# Designing a minibinder against an ACT domain-containing protein

The target is an ACT domain-containing protein from Verrucomicrobiota, or possibly one domain of it.

Target sequence: MAARAIAARRPDLVKQFSVFTANKMGRLHDLISLLSTHNVDVIALTILDTTDSSIIRLVTDDPERARELLYTNEFAFTESDLLVVELDSATELNRLMSALLEAEININYLYSFIPHPHGKSILAMSMEDGDIAETVLRRHQFRILRQSDISR

Starting binder sequence: MTIYDLVLESNNQGTEDSIFGVELQFEDSKLIVVFALFYGGPISEEEVKEFKDYIKEKYEEFAKENNYEASIKFSQKDPYSISAEVKLRKIH

Structure prediction before any mutation:
Amino acid sequence: MAARAIAARRPDLVKQFSVFTANKMGRLHDLISLLSTHNVDVIALTILDTTDSSIIRLVTDDPERARELLYTNEFAFTESDLLVVELDSATELNRLMSALLEAEININYLYSFIPHPHGKSILAMSMEDGDIAETVLRRHQFRILRQSDISR
Amino acid sequence: MTIYDLVLESNNQGTEDSIFGVELQFEDSKLIVVFALFYGGPISEEEVKEFKDYIKEKYEEFAKENNYEASIKFSQKDPYSISAEVKLRKIH
Repeated sequence: MAARAIAARRPDLVKQFSVFTANKMGRLHDLISLLSTHNVDVIALTILDTTDSSIIRLVTDDPERARELLYTNEFAFTESDLLVVELDSATELNRLMSALLEAEININYLYSFIPHPHGKSILAMSMEDGDIAETVLRRHQFRILRQSDISR
Repeated sequence: MTIYDLVLESNNQGTEDSIFGVELQFEDSKLIVVFALFYGGPISEEEVKEFKDYIKEKYEEFAKENNYEASIKFSQKDPYSISAEVKLRKIH
């Protein structure tokens, strides 16, 4: 029996776009307006300054449409997958970070989603060992969100 | 209070006309980036002041309580947003 070729995980992981803009242009406003005009909701947004530019980290509810819009409007961007968890409190986040630390899993960065009306926190994490991290966090009974959980 | 409490609190500072984005980076020194975007038009002088006051109050207080030295740098590269980079170094 040689059915081992299946993916150990089948990720419908949350897509992040990293959009690279020059610091002297109103490209953030252009980007937000573009998405809004085409009914693509921004779920998470942060900005990281670099030497000569900015990196806009973006999560949307329609990554396929976002990708198309970014491409056709000549934005420079890359894509990556995020591990996304839903938490009830900062105590749960502290527990999550402790579990990852015990498993010796490094996180590159984390950031939060735009808040929901009922106060549950949703955090996105970038890491190099995402499949191992997912296994660890599920074992500790954390709720991991997929793109289908935030998309339409 | 932990750094995670602070991250979540900052994320919840948005209003009906603004959002806050908060990123925590895990390098040799902890770097926190807090970003606010305003939908209603270019950020006003009062909104800039309120953002800066919030960051100084919350992040300097956190640093003091947890034996960190905090370095805060504000940046406004876009008329509709403002950011703060907070670098924390542990003090012995």

All structures and binding outcomes here are computed predictions, and none has been measured.

## 1. F38Y

Phe38, on the binder's second strand, makes no consistent contact with the target. How does F38Y, which adds a hydroxyl to the ring, compare with the starting design?

Result: The candidate ranks better and becomes the current lead. Tyr38 rests against target Leu28, His29 and Ile32 and hydrogen-bonds to His29. Tyrosine probably suits this helix because its ring can cover the nonpolar side chains while its hydroxyl pairs with the histidine. Elsewhere, binder Lys77 and Ser83 gain hydrogen bonds to the target's Thr50 backbone and Asp49, respectively.

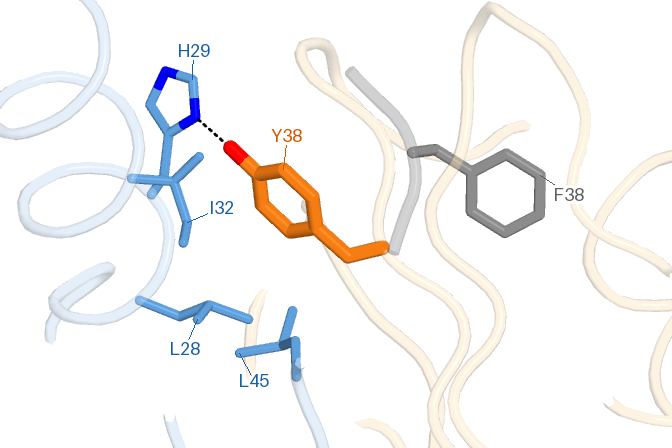
F38Y is shown with the old binder laid onto the new pose, the old side chain in gray, the new one in orange, and target Leu28, His29, Ile32 and Leu45 in blue. The close-ups each come from a single predicted structure, whose polar contacts are dashed; a bond that most other predictions lack is treated as absent in the text.

## 2. D5E+L8V

On the binder's first helix, Asp5 touches target Ala90, and Leu8 touches Ala90 and Leu93. What happens when D5E+L8V lengthens the acid and shortens the hydrophobic side chain?

Result: Predicted affinity is much lower, and the current lead stays. Glu5 still meets Ala90, but Val8 only grazes target Leu93 and Ser121. Valine may be too short to fill the space against the target helix, although this pair alone cannot separate the two effects.

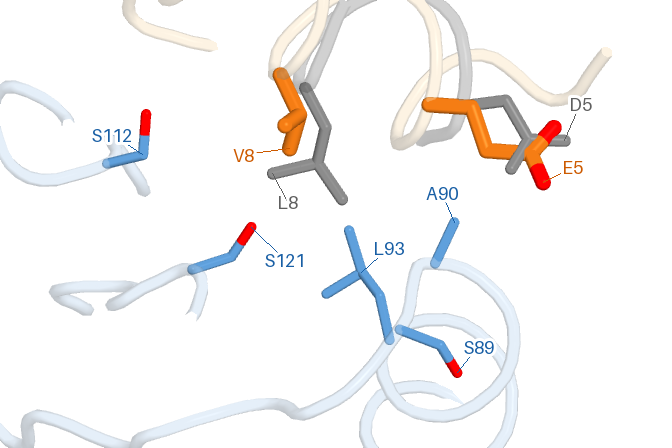
L8V and D5E are shown with target Ser89, Ala90, Leu93, Ser112 and Ser121.

## 3. E47N

Glu47 lies on the binder's second helix and has no lasting contact with the target. How does the shorter, neutral side chain of E47N fare?

Result: It ranks worse and is not kept. Asn47 has no regular target partner either, and the only gain is a hydrogen bond from binder Asn11 to target Ser112. The contacts do not explain the decline.

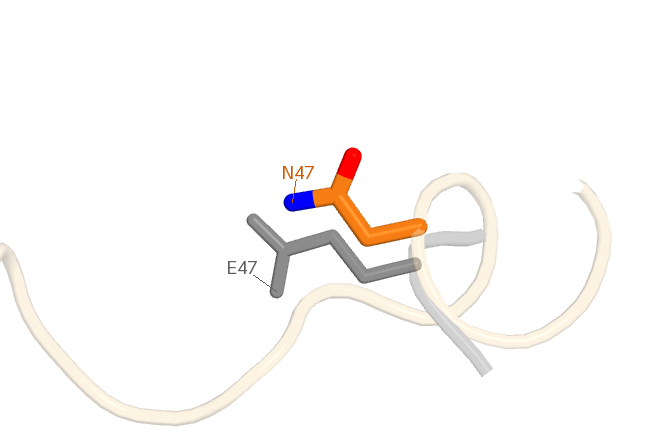
E47N is shown, with no target residue near enough to draw.

## 4. N11S+L24W

Binder Asn11, on the first helix, touches target Ser112 and hydrogen-bonds to the Phe113 backbone. Binder Leu24, on the first strand, lies against target Leu110, and their backbones share a hydrogen bond. What does N11S+L24W do?

Result: The pair ranks far worse than the current lead and is dropped. Ser11 only brushes target Ser112 and Pro115, while Trp24 keeps the backbone bond but loses the packing with Leu110. Next door, binder Glu23 loses its packing against target Arg57 and Tyr111. The bulky indole may fit poorly beside the paired strands, but either substitution could contribute.

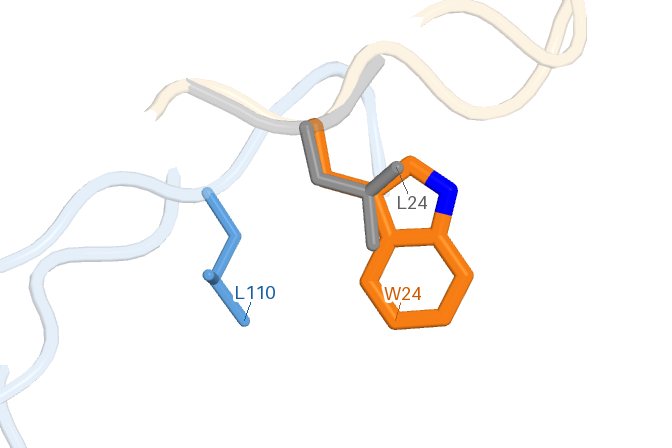
L24W is shown with target Leu110.

## 5. Y80K

Tyr80, in a binder loop, leans on target His29. How does Y80K, which trades the ring for a flexible, positively charged chain, affect the ranking?

Result: The candidate ranks far worse, so Tyr80 stays. Lys80 finds no stable partner, and binder Tyr38 loses contact with target Leu28. The ring probably offers His29 a packing surface that lysine does not, helping to seat this end of the binder.

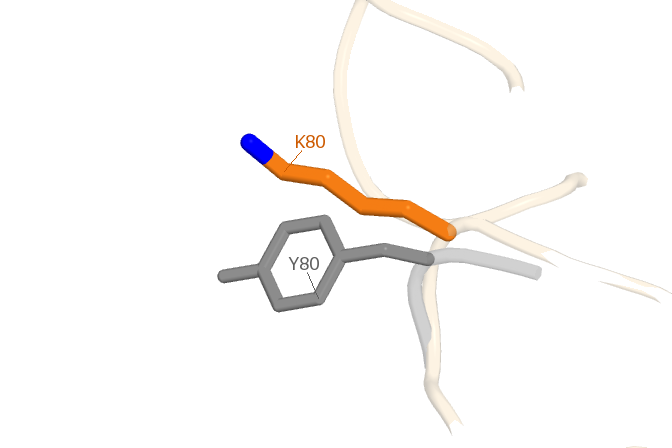
Y80K is shown with the old binder laid onto the new pose and no target residue near enough to draw.

## 6. E23D

Glu23, on the binder's first strand, forms a salt bridge with target Arg57, hydrogen-bonds to Thr46, and lies against Tyr109 and Tyr111. What follows when E23D keeps the charge and removes one methylene group?

Result: Predicted affinity is far lower, and the current lead is unchanged. The binder can no longer be placed reliably on the target. Charge alone seems insufficient, perhaps because the carboxylate needs glutamate's reach to meet both Arg57 and Thr46.

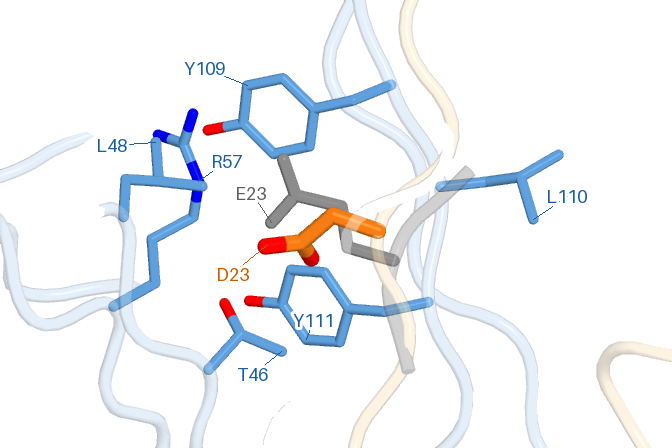
E23D is laid onto the earlier design's pose, with target Thr46, Leu48, Arg57, Tyr109, Leu110 and Tyr111.

## 7. V22Y+G40I

Binder Val22, on the first strand, lightly touches target Thr46, Leu110, Tyr111 and Ser112. Gly40, in a binder loop, just reaches target His29. How does enlarging both through V22Y+G40I turn out?

Result: The ranking is about the same, and neither substitution is carried forward. Tyr22 settles against Leu110, Tyr111 and Ser112 and hydrogen-bonds to the serine, while Ile40 still only skims His29. Binder Asn11, Ile19 and Glu23 lose their packing with target Ser112, Leu45 and Tyr111, respectively, so the gains and losses may cancel.

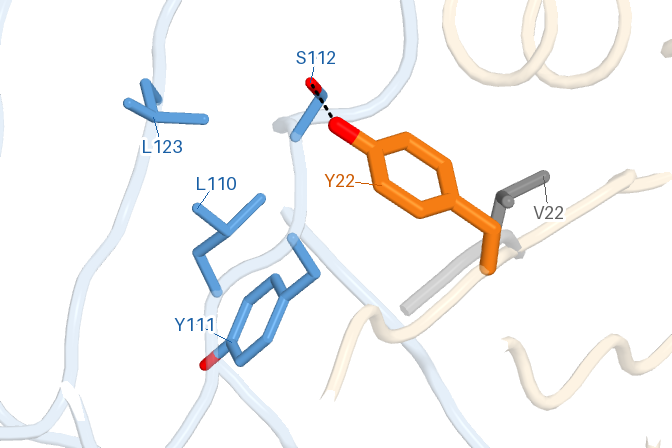
V22Y is shown with target Leu110, Tyr111, Ser112 and Leu123.

## 8. L24I+F26L

On the binder's first strand, Leu24 meets target Leu110 through packing and a backbone hydrogen bond, and Phe26 sits against target Met97, Ile107 and Leu110. How does L24I+F26L, which keeps both positions hydrophobic, compare?

Result: It ranks far worse and is set aside. No dependable bound arrangement emerges. This nonpolar patch may be sensitive to shape, since isoleucine branches closer to the backbone and leucine lacks phenylalanine's broad face. The share due to each substitution is unknown.

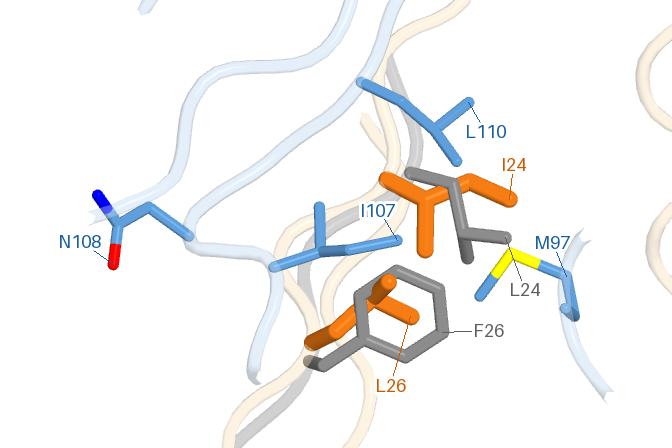
F26L and L24I are shown with target Met97, Ile107, Asn108 and Leu110.

## 9. E23Y

Binder Glu23 touches target Tyr109 and Tyr111 as well as its polar partners, Thr46 and Arg57. What happens when E23Y puts an aromatic ring at this strand position?

Result: Predicted affinity is much lower, so Glu23 remains. The binder's placement is too uncertain to assign contacts. Tyrosine cannot form the salt bridge and may crowd the site. Together with E23D, this suggests that both charge and size matter.

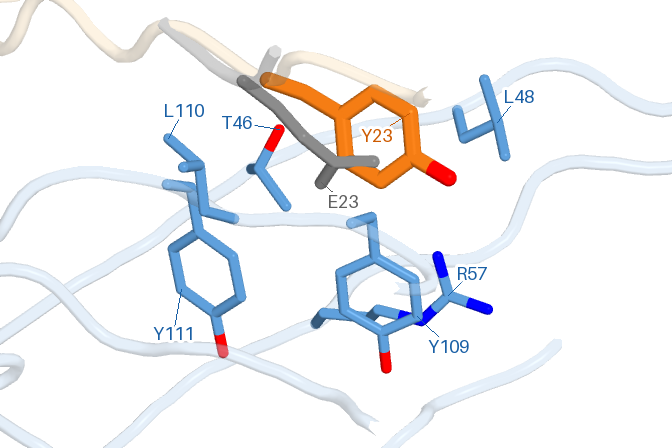
E23Y is shown with target Thr46, Leu48, Arg57, Tyr109, Leu110 and Tyr111.

## 10. K77E

Lys77, in a binder loop, touches target Asn23 and Asp49 and hydrogen-bonds to the Thr50 backbone. What is the effect of reversing its charge with K77E?

Result: The reversal ranks far worse than the current lead and is not adopted. Glu77 retains only the contact with Asn23. Its carboxylate is probably repelled by Asp49, and it cannot donate a hydrogen bond to a backbone carbonyl as lysine can.

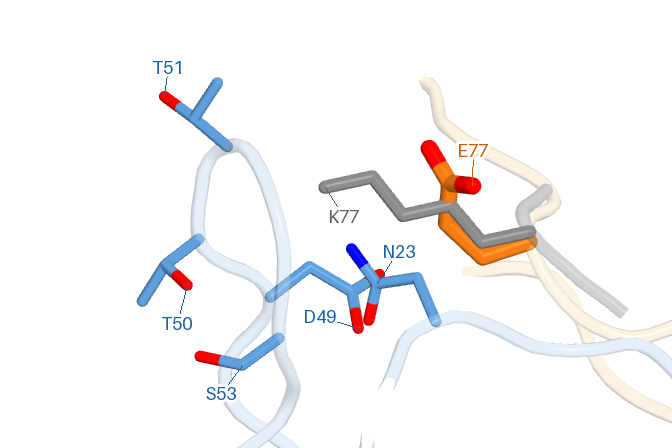
K77E is shown with target Asn23, Asp49, Thr50, Thr51 and Ser53.

## 11. K77D

K77D puts a short acid in place of the same binder lysine, which reaches target Asn23, Asp49 and Thr50. Where does this candidate rank?

Result: It ranks far worse, and Lys77 is retained. Asp77 makes only glancing contact with target Lys24 and Met25. Binder Tyr38 also loses its packing with target Leu28 and its hydrogen bond to His29. The outcomes for both acids suggest that negative charge is unfavorable near target Asp49 at either length.

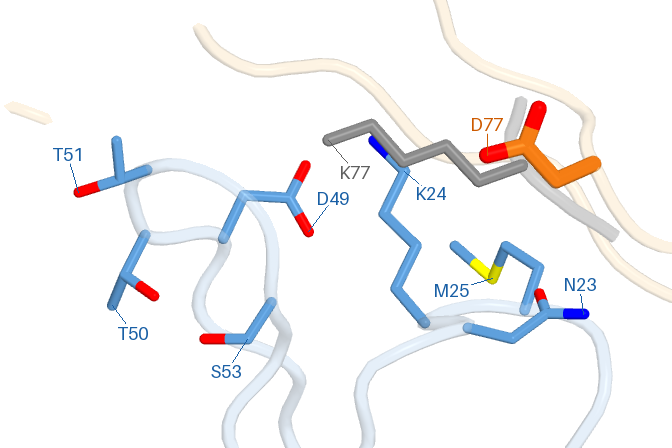
K77D is shown with target Asn23, Lys24, Met25, Asp49, Thr50, Thr51 and Ser53.

## 12. E23Q+Y80I

Binder Glu23 pairs with target Arg57 and Thr46 from the first strand, and loop residue Tyr80 rests on target His29. What comes of E23Q+Y80I, which introduces a neutral amide and a branched aliphatic side chain?

Result: Predicted affinity is far lower, leaving the current lead in place. Gln23 touches target Thr46 and Tyr109 and hydrogen-bonds to Arg57, but the salt bridge and the bond to Thr46 are gone. Ile80 still meets His29, although binder Tyr38 loses its hydrogen bond there. A need for glutamate would fit every substitution at position 23, but Y80I may also contribute.

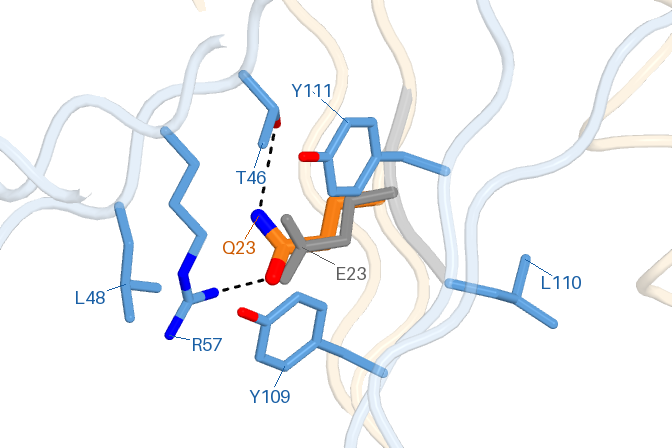
E23Q is shown with target Thr46, Leu48, Arg57, Tyr109, Leu110 and Tyr111.

## 13. D5E+N11S

On the binder's first helix, Asp5 touches target Ala90, while Asn11 touches target Ser112 and hydrogen-bonds to the Phe113 backbone. How does D5E+N11S, lengthening one and shortening the other, fare?

Result: This candidate ranks better and becomes the current lead, with F38Y still in place. Glu5 keeps the Ala90 contact and hydrogen-bonds to target Asn94, which binder Thr2 now also touches. Ser11 exchanges the Phe113 bond for one to Ser112. The new lengths may position these polar groups better, though neither substitution is tested alone. Because both are tolerated here, L8V and L24W look like the main liabilities in candidates 2 and 4.

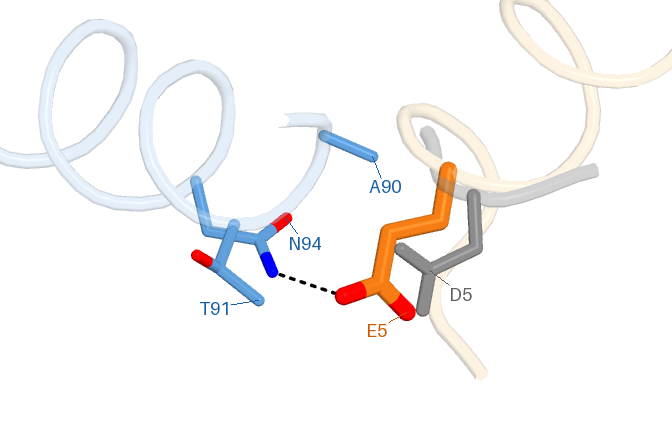
D5E is shown with target Ala90, Thr91 and Asn94.

## 14. L24E+P79A

Binder Leu24 packs and pairs its strand backbone with target Leu110, and Pro79, in a binder loop, lies against target Met25. What does L24E+P79A do to predicted affinity?

Result: Predicted affinity is much lower than for the current lead, and both substitutions are discarded. No trustworthy binding geometry is found. Placing a charge against nonpolar Leu110 is probably costly, and removing proline may loosen the loop, but the two effects cannot be separated.

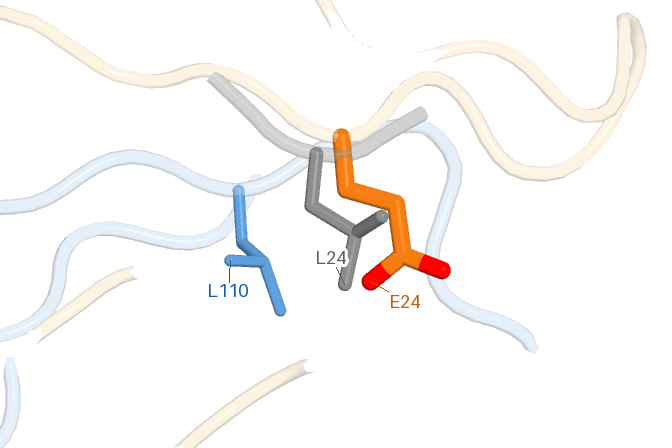
L24E is shown with target Leu110.

## 15. Q25N+V34Y

Gln25, on the binder's first strand, lies against target Tyr109, and Val34, on its second, has only faint contact with target Ile47. How does Q25N+V34Y compare with the current lead?

Result: The pair ranks far worse and is not kept. Asn25 still touches Tyr109, and Tyr34 meets target Thr46 and hydrogen-bonds to the backbones of Leu45 and Thr46. However, binder Thr2 and Glu5 lose their hydrogen bonds to target Asn94. The binder may shift to accommodate the changes, but the contacts do not clearly explain so large a drop.

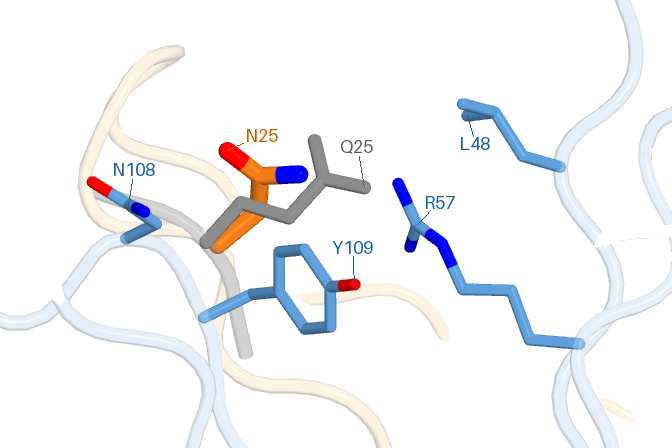
Q25N is shown with target Leu48, Arg57, Asn108 and Tyr109.

## The best design and what the predictions favor

The best design carries D5E+N11S+F38Y. It ranks far better than the starting design, and its interface is predicted with confidence.

Final binder sequence: MTIYELVLESSNQGTEDSIFGVELQFEDSKLIVVFALYYGGPISEEEVKEFKDYIKEKYEEFAKENNYEASIKFSQKDPYSISAEVKLRKIH

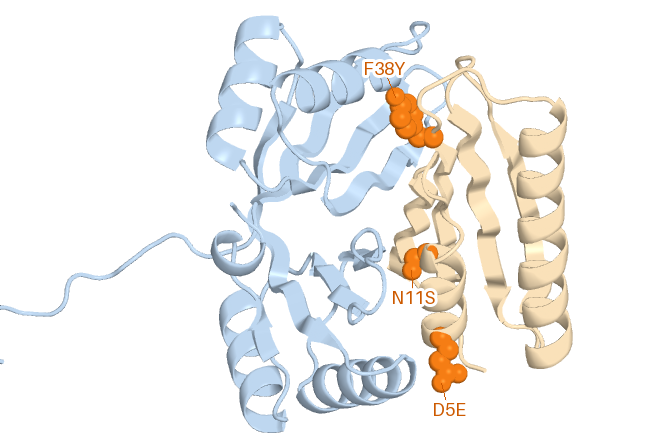
The whole final complex is shown with the target in pale blue, the binder in pale orange, and the side chains of D5E, N11S and F38Y as orange spheres.

The predictions favor a binder whose first strand pairs with the target backbone at Asn108 and Leu110. On that strand, position 23 appears to need glutamate's charge and reach to engage target Arg57 and Thr46. Leucine at 24 and phenylalanine at 26 are the preferred cover for target Met97, Ile107 and Leu110, though the evidence comes from paired substitutions.

Around target His29, they favor tyrosines at binder positions 38 and 80, the first for packing and a hydrogen bond, the second for packing. Near target Asp49, they favor a positively charged lysine at 77. On the binder's first helix, the favored combination has Tyr4 and Leu8 against target Leu93, with Glu5 and Ser11 hydrogen-bonding to target Asn94 and Ser112.

The predictions disfavor acids at binder position 77, lysine at 80, and a shorter or aromatic residue at 23. Shrinking Leu8 or reshaping Leu24 and Phe26 is probably also best avoided. Even E47N, away from the interface, carries a predicted cost, and the larger side chains tried at 22 and 34 add contacts in candidates that lose others and show no gain in predicted affinity.